# A nanobody against the molybdopterin synthase sulfur carrier subunit

The binder covers a largely hydrophobic patch of strands on the bacterial molybdopterin synthase sulfur carrier subunit. Methionines and a leucine form its centre, bordered by polar and basic side chains and by the loop leading to the C terminus.

Target sequence: MQIRVKLMAALKEKSPERNVLSLPDGATIDDALAAMKVPGNFVHLVMINNQMERDRGRELAEDDELMVMPPVGAG

Starting nanobody (VHH) sequence: EVQLVESGGGVVQPGGSLRLSCAASGFTSPIILYYWYRQAAGIERELIASILIFGSASYVDSVKGRFTISRDNSENTMYLQMNSLRAEDTGLYYCTALSEEELRFLNDEFPYWGQGTLVTVSS

Co-folded model of the target and the binder:
């Protein structure tokens, strides 16, 4: 499956080509973060389809939009 | 119309304390995230603290242990308690706030900020 990603601030340099990430079916938010090499302590806010998501074990779906904001001072 | 008004700045001696406020108005959705940033003369603006709607906060290393960010969601107001102030903390302090609506369209630039409040730490 494919998702769109929007990595903010210092995380932008970890963005995949054209902001699209390919993942196995059943992949979670944490799986996406690992694939982009985003450490867990660099994650302050996660949005899925413009809604705040606190459960990083949530499964992603085709064409989901994942936005990640880092803490201040990260990178 | 969204407005952000910073207050509480002033002149203090090194080691002193100040409490800054950020009054937010005009948001139609709950504010998810507040930031404080500061700008010293000749230096780019620096994000120094943030707080999420559930109270989780983050700080840059230069202010950890000295500054405490807090929020009063019923008043749409955020605070920055600044203790053990140093000369290098001198600058203009700005706040910004993001609701779900602002986060939806956020790019590289925050859409709102106030006029700032001046903090001067001098002996």
């Amino acid at each position: 499956m494919q998702i769109r990603v929007k990595l903010m601030a210092a995380l932008k340099e970890k963005s995949p080509e054209r902001n699209v990430l390919s993942l196995p079916d059943g992949a979670t938010i944490d799986d996406a973060l690992a694939a982009m090499k985003v450490p867990g302590n660099f994650v302050h806010l996660v949005m899925i389809n413009n809604q705040m998501e606190r459960d990083r074990g949530r499964e992603l779906a085709e064409d989901d939009e994942l936005m990640v904001m880092p803490p201040v001072g990260a990178g | 119309e969204v407005q952000l008004v910073e207050s509480g700045g002033g002149v203090v001696q090194p080691g002193g304390s100040l409490r800054l406020s950020c009054a937010a108005s005009g948001f139609t959705s709950p504010i998810i995230l507040y930031y404080w940033y500061r700008q010293a003369a000749g230096i780019e603006r620096e994000l120094i603290a943030s707080i999420l709607i559930f109270g989780s906060a983050s700080y840059v290393d230069s202010v950890k242990g000295r500054f405490t960010i807090s929020r009063d969601n019923s008043e749409n107001t955020m605070y920055l308690q600044m203790n053990s102030l140093r000369a290098e903390d001198t600058g203009l302090y700005y706040c910004t706030a993001l609701s779900e609506e602002e986060l939806r369209f956020l790019n590289d630039e925050f859409p709102y900020w106030g006029q700032g409040t001046l903090v001067t730490v001098s002996s």

All structures and binding outcomes here come from computational prediction, and none has been measured in an experiment. Numbering runs sequentially along each chain and follows no antibody scheme.

In the starting design, CDR1 rests on target Leu45, Met69 and Val72, while CDR2 spans target His44, Leu45, Met52, Arg54, Pro71 and Val72. CDR3 lays Leu103 and Leu106 across the methionine-rich centre, and its Asp108 pairs with target Lys12. Each mutant is made from, and compared with, the current lead, initially the starting design.

## CDR2 and its neighbouring loops

The mutant p.Ser50Thr/p.Phe54Tyr is predicted to bind about as well as the starting design, which stays the current lead. Binder Ser50 hydrogen-bonds to target His44, whereas Thr50 packs against His44 and Val72. Binder Tyr54 covers target Met52 and Arg54 as phenylalanine does, and binder Leu33 gains contact with target Leu45. Together, these conservative changes bring no net benefit.

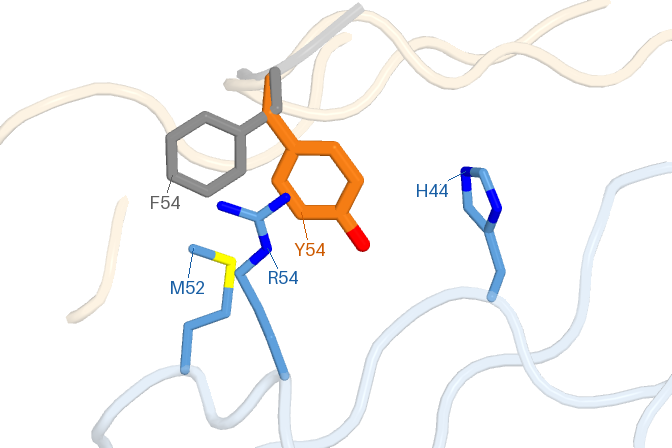
The p.Phe54Tyr change beside target His44, Met52 and Arg54, with the old side chain gray, the new one orange and target residues blue. Throughout, dashed lines are the polar contacts of just the one model drawn; the discussion ignores those that don't recur across predictions.

With p.Ser58Gln, predicted binding is far worse. Binder Ser58 sits against target Pro71 and hydrogen-bonds to the backbone of Val72. The mutant has no reliable modelled placement, so the reason is an inference: glutamine is polar too, but probably too long to reproduce serine's close approach to the main chain.

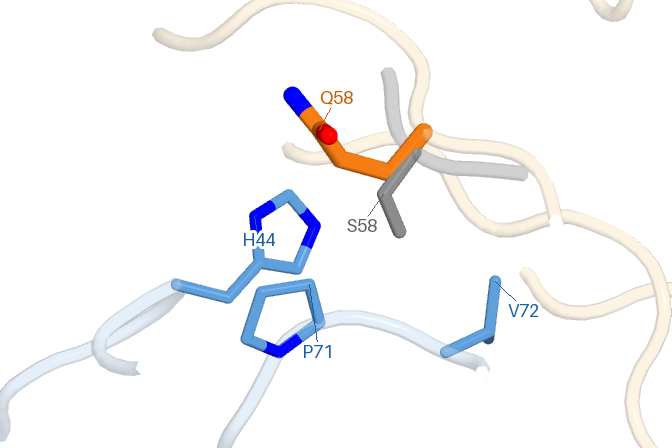
The p.Ser58Gln mutant laid onto the earlier pose, near target His44, Pro71 and Val72.

The combination p.Leu33Val/p.Leu103Val/p.Asn107Pro underperforms badly in silico. In the current lead, CDR3 Leu103 lies across target Leu45, Met47 and Met67, while binder Leu33 and Asn107 only graze the surface. No dependable complex emerges. Valine may lack the reach needed at 103, and proline may distort the loop, but their effects cannot be separated here.

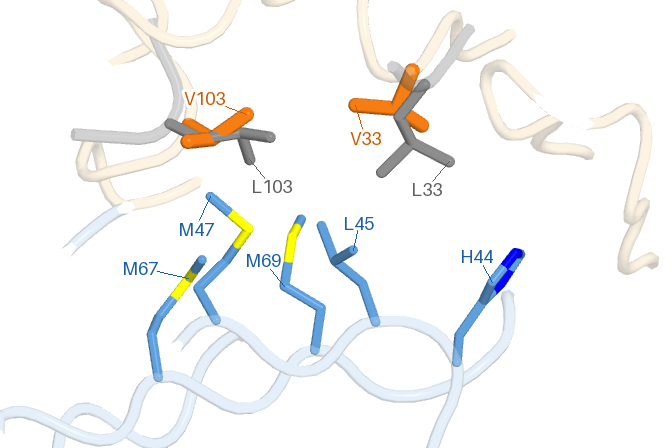
The p.Leu103Val and p.Leu33Val changes with target His44, Leu45, Met47, Met67 and Met69.

Next, p.Leu52Ala/p.Tyr59Asp is predicted to bind far worse. CDR2 Leu52 presses on target His44 and Leu45, whereas binder Tyr59 just brushes target Val72. The mutant's placement is uncertain. Alanine plausibly leaves a gap in the hydrophobic packing, although the new charge at 59 could also contribute.

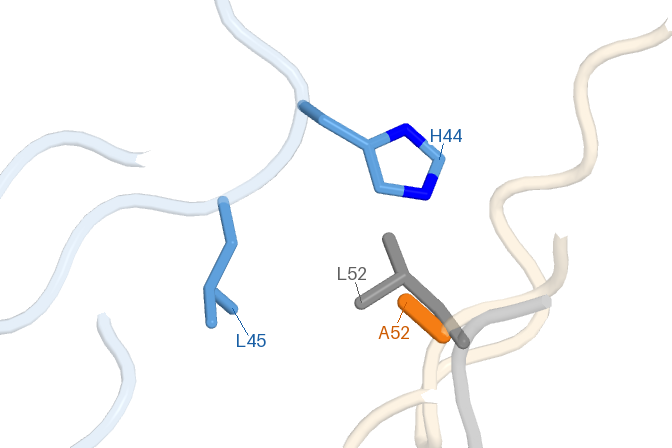
The p.Leu52Ala change facing target His44 and Leu45.

In silico, p.Ser50Tyr/p.Ile53Ser underperforms by a wide margin. It replaces the small binder serine bonded to target His44 with a large ring, and removes the isoleucine resting on target Met52. Crowding and lost hydrophobic contact are both reasonable explanations, but there is no trustworthy pose to distinguish them.

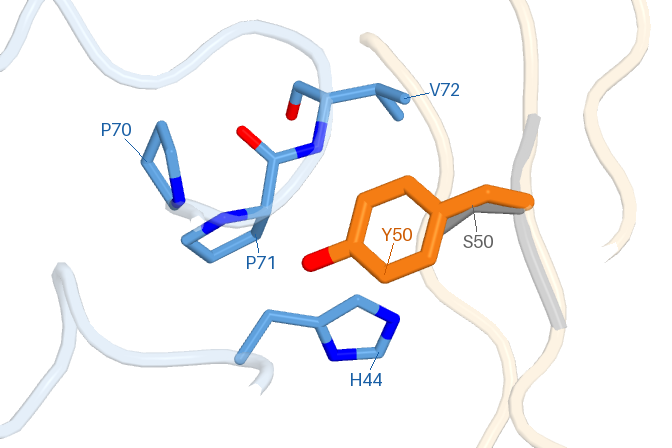
The p.Ser50Tyr change laid onto the earlier pose, among target His44, Pro70, Pro71 and Val72.

The mutant p.Ser56Gln/p.Tyr59Val/p.Glu100Tyr is predicted to bind worse. The original binder residues make only glancing contact: Ser56 with target His44, Tyr59 with target Val72, and Glu100 with target Met47 and the Asn50 to Met52 loop. The mutant cannot be placed with confidence, and such light contacts do little to explain the loss.

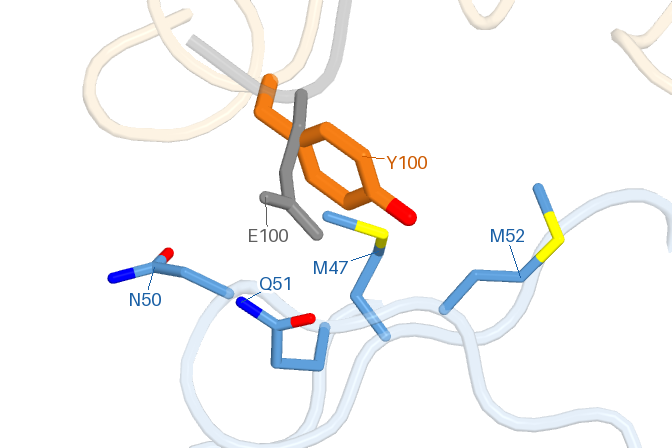
The p.Glu100Tyr change near target Met47, Asn50, Gln51 and Met52.

On its own, p.Leu52Phe greatly underperforms the current lead in silico. Binder Leu52 fits against target His44 and Leu45, and phenylalanine yields no convincing arrangement there. Both side chains are hydrophobic, so shape seems to matter: a broad, rigid ring may not fit where branched leucine does.

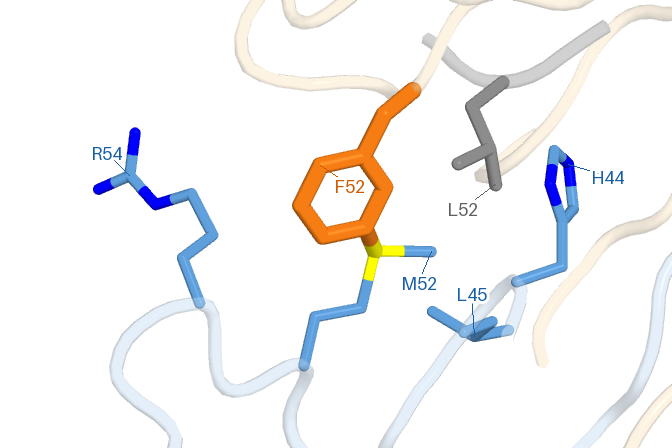
The p.Leu52Phe change with target His44, Leu45, Met52 and Arg54.

For p.Tyr35Phe/p.Ser50Phe/p.Ser58Tyr, binding is predicted to be much worse. CDR1 Tyr35 contacts target Met69 and Val72 in the current lead, while the CDR2 serines hydrogen-bond to target His44 and the Val72 backbone. The mutant's pose is unresolved. Aromatic rings in place of both serines probably disrupt those bonds and crowd this face.

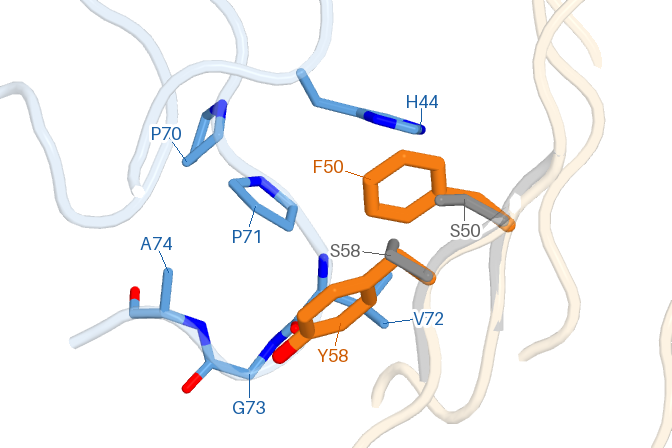
The p.Ser58Tyr and p.Ser50Phe changes laid onto the earlier pose, beside target His44 and Pro70 through Ala74.

## The basic rim and the methionines beside it

The mutant p.Tyr34Met/p.Phe54Asp/p.Leu106Phe outperforms the starting design in silico and becomes the current lead. In CDR2, Asp54 gives up phenylalanine's contact with target Met52 but forms a salt bridge with target Arg54. In CDR3, Phe106 keeps the backbone hydrogen bond to target Lys6 and the packing against Met8 and Met69, whose flexible, sulfur-bearing side chains suit aromatic rings. Binder position 34 has no stable target contact before or after.

Elsewhere, binder Leu33 gains contact with target Leu45, the binder Ser56 backbone bonds to target His44, and binder Asp108 bonds to the backbone of target Ala9. The new charge pair is an attractive explanation, but no change is tested alone.

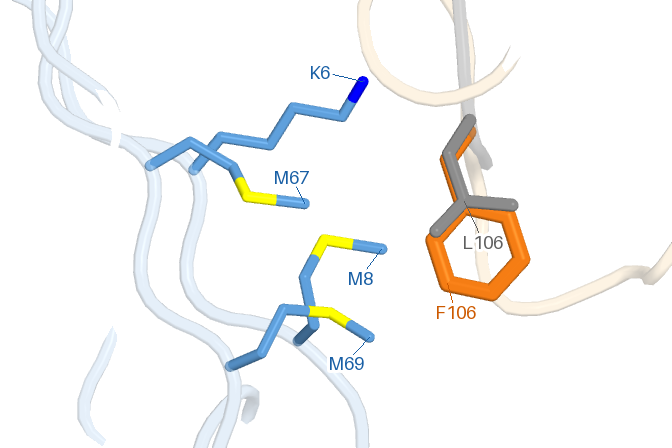
The p.Leu106Phe change against target Lys6, Met8, Met67 and Met69.

Against this new lead, p.Tyr35Phe/p.Ser58Ala/p.Asp108Pro is predicted to bind far worse. The binder adopts a different pose, with Phe35 resting on target Met69 and Ala58 lacking serine's hold on target Pro71 and Val72. Binder Pro108 touches target Lys12 and makes a main-chain hydrogen bond with Ala9, but cannot replace aspartate's salt bridge. Losing polar anchors in both CDR2 and CDR3 may account for the rearrangement.

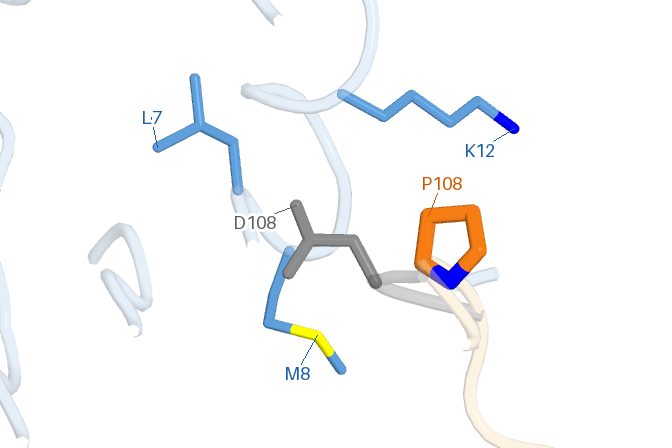
The p.Asp108Pro change near target Leu7, Met8 and Lys12, with the old binder laid onto the new pose.

The CDR3 mutant p.Phe106Tyr/p.Asn107Asp/p.Glu109Pro underperforms in silico. Binder Tyr106 retains the backbone bond to target Lys6 but no longer packs against Met8 and Met69, and neither binder Asp107 nor Pro109 holds a steady contact. Binder Leu103 also loses target Leu45, and Asp108 its bond to target Ala9. The added hydroxyl may suit the methionines poorly, or the neighbouring changes may reshape the loop.

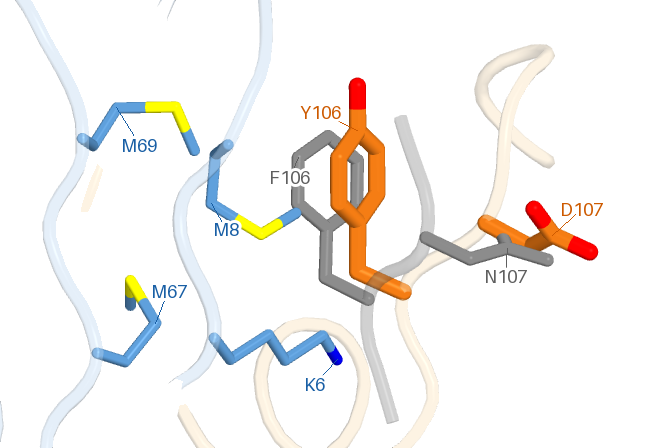
The p.Phe106Tyr and p.Asn107Asp changes with target Lys6, Met8, Met67 and Met69.

## The central patch around target Leu45

Predicted binding is far worse for p.Leu33Phe/p.Leu103Gly. Binder Phe33 adds target His44 to leucine's contacts with Leu45 and Met69, while binder Gly103 trades packing on target Leu45 and Met47 for a backbone bond to Asn50. The pose shifts, bringing binder Leu98 onto target Met47 but taking Phe106 off target Met8. The new contacts apparently cannot make up for a missing central side chain and a more flexible loop.

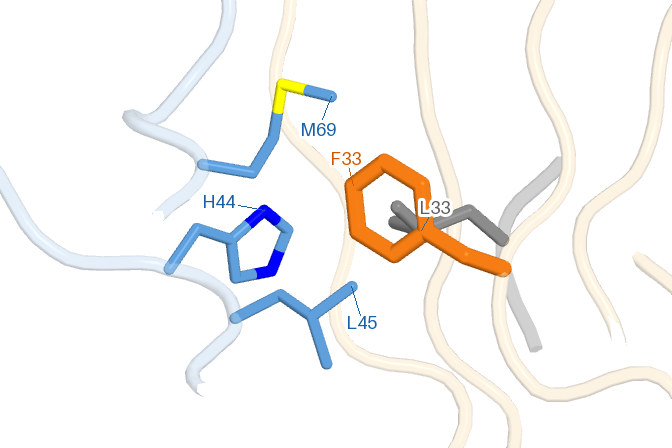
The p.Leu33Phe change beside target His44, Leu45 and Met69.

The single change p.Leu103Val is predicted to bind worse. Binder Leu103 contacts target Leu45 and Met47; valine keeps Met47 and touches Met67 but loses Leu45. This isolates position 103 and suggests that leucine's extra length helps it bridge the hydrophobic patch.

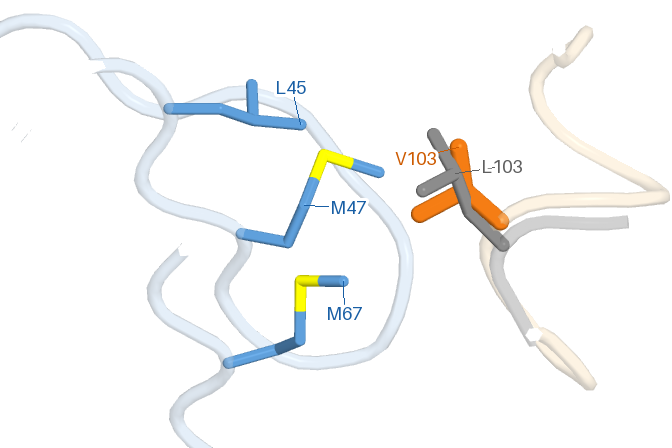
The p.Leu103Val change over target Leu45, Met47 and Met67.

With p.Leu103Phe/p.Arg104His/p.Phe105Asn, the binder underperforms severely in silico. Alongside the central Leu103, binder Arg104 ordinarily leans on target Asn50, and Phe105 skims target Lys6. No reliable pose is found. A ring may be too bulky at 103, though changing three consecutive residues could equally upset the shape of CDR3.

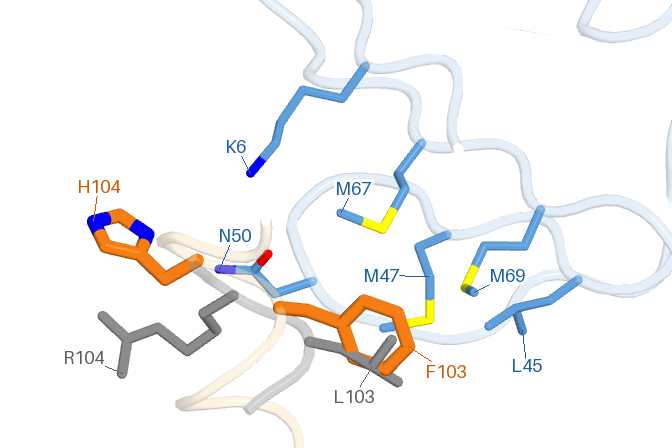
The p.Leu103Phe and p.Arg104His changes among target Lys6, Leu45, Met47, Asn50, Met67 and Met69.

The CDR2 pair p.Leu52Thr/p.Ser58Phe is predicted to bind worse. Binder Thr52 keeps target His44 and Met52 but loses Leu45. Binder Phe58 still rests on target Pro71, without serine's bond to the Val72 backbone. Nearby contacts reshuffle, with framework Leu47 gaining target Pro71 and framework Val60 leaving target Val72. The lost leucine packing and serine bond are both plausible causes.

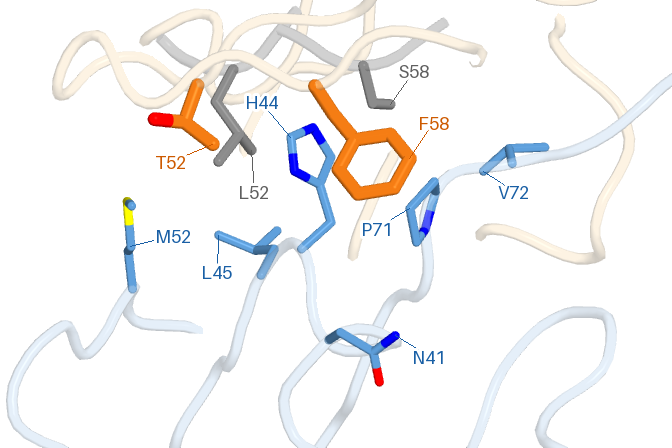
The p.Leu52Thr and p.Ser58Phe changes with target His44, Leu45, Met52, Pro71 and Val72.

In CDR1, p.Leu33Ile outperforms the current lead in silico and is carried forward. Binder Leu33 touches target Leu45 and Met69, yet Ile33 makes no persistent target contact. The contacts therefore do not explain the gain; the beta-branched side chain might instead support the binder's own loop.

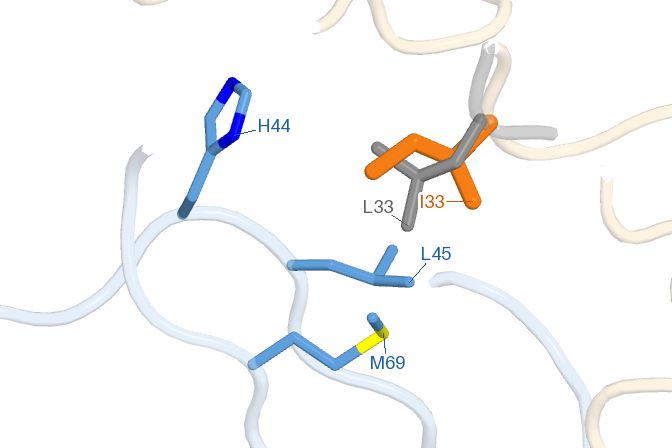
The p.Leu33Ile change near target His44, Leu45 and Met69.

## The polar edges along CDR3

The mutant p.Tyr59Leu/p.Glu100Gln is predicted to bind better and takes over as the current lead. Binder position 59 stays in only faint contact with target Val72. Binder Gln100 retains its backbone hydrogen bond to target Asn50 and adds a bond to that residue's backbone. The binder Arg104 backbone now bonds to Asn50 too, and Leu103 reaches target Met69. Glutamine's amide can donate a hydrogen bond where charged glutamate cannot, which may settle CDR3, although Leu59 could share the credit.

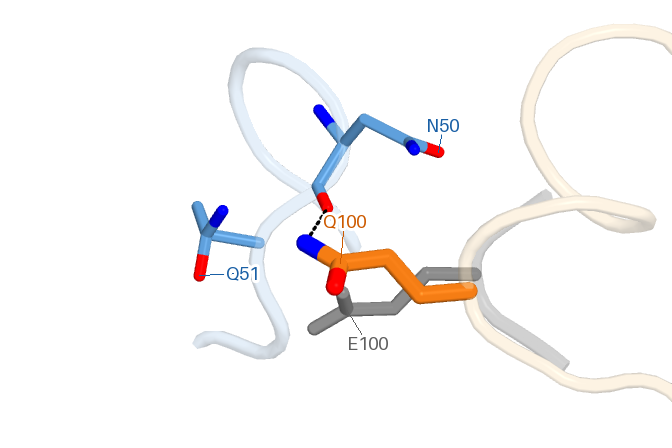
The p.Glu100Gln change beside target Asn50 and Gln51.

In silico, p.Leu98Pro/p.Asp108Glu substantially underperforms the current lead, falling far behind it. Binder Pro98 loses leucine's slight contact with target Met69. Binder Glu108 preserves aspartate's interactions with target Met8, Ala9 and Lys12, and binder Arg104 gains a salt bridge to target Glu65. However, binder Ser56 loses its bonds to target His44, and Leu103 leaves target Leu45. Proline at the base of CDR3, or the longer acid, may disturb the wider fit.

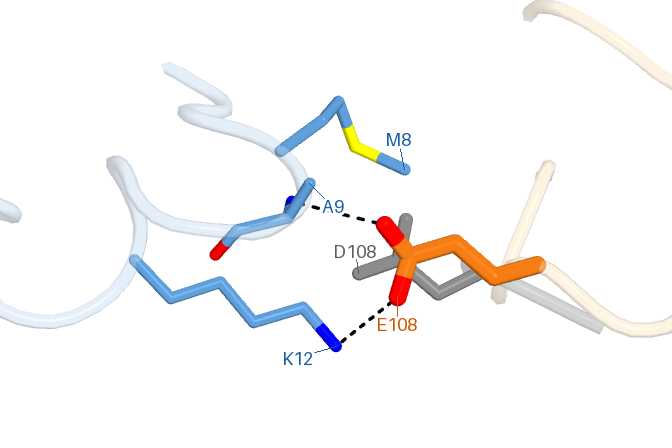
The p.Asp108Glu change with target Met8, Ala9 and Lys12.

## The interface as a whole

The best design overall carries p.Leu33Ile/p.Tyr34Met/p.Phe54Asp/p.Tyr59Leu/p.Glu100Gln/p.Leu106Phe. It is predicted to bind far better than the starting design, and its interface is modelled with confidence.

Final nanobody sequence: EVQLVESGGGVVQPGGSLRLSCAASGFTSPIIIMYWYRQAAGIERELIASILIDGSASLVDSVKGRFTISRDNSENTMYLQMNSLRAEDTGLYYCTALSQEELRFFNDEFPYWGQGTLVTVSS

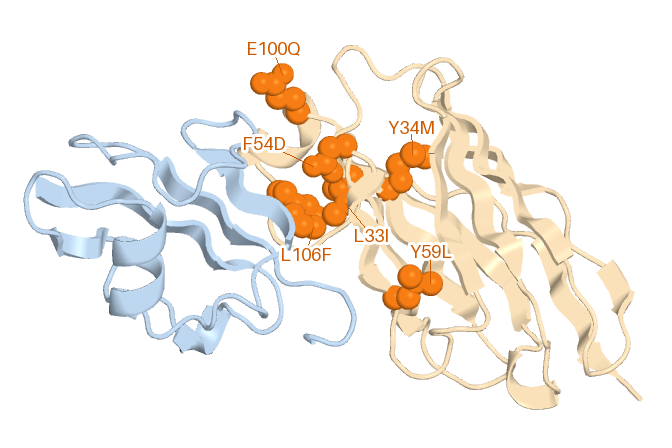
The final complex, with the target pale blue, the binder pale orange and side chains that differ from the start as orange spheres.

The predictions favor a closely fitted hydrophobic centre. Binder Leu52 covers target His44, Leu45 and Met52; binder Leu103 spans target Leu45, Met47, Met67 and Met69; and binder Phe106 lies on target Met8, Met67 and Met69. Binder Ile32, Leu47 and Val60 extend this nonpolar surface, and isoleucine is preferred at 33 despite making no steady contact.

Around that centre, they favor matched polar partners on the binder: small Ser58 for the target Val72 backbone, Ser56 for target His44, the Gln100 amide for target Asn50, and acidic Asp54 and Asp108 for target Arg54 and Lys12. Support for Asp54, Gln100 and Phe106 comes only from combined changes.

Single changes argue against phenylalanine at binder position 52, glutamine at 58 and valine at 103. Less directly, the combined mutants disfavor rings at 50 or 58, shortening either central leucine, and new prolines in CDR3.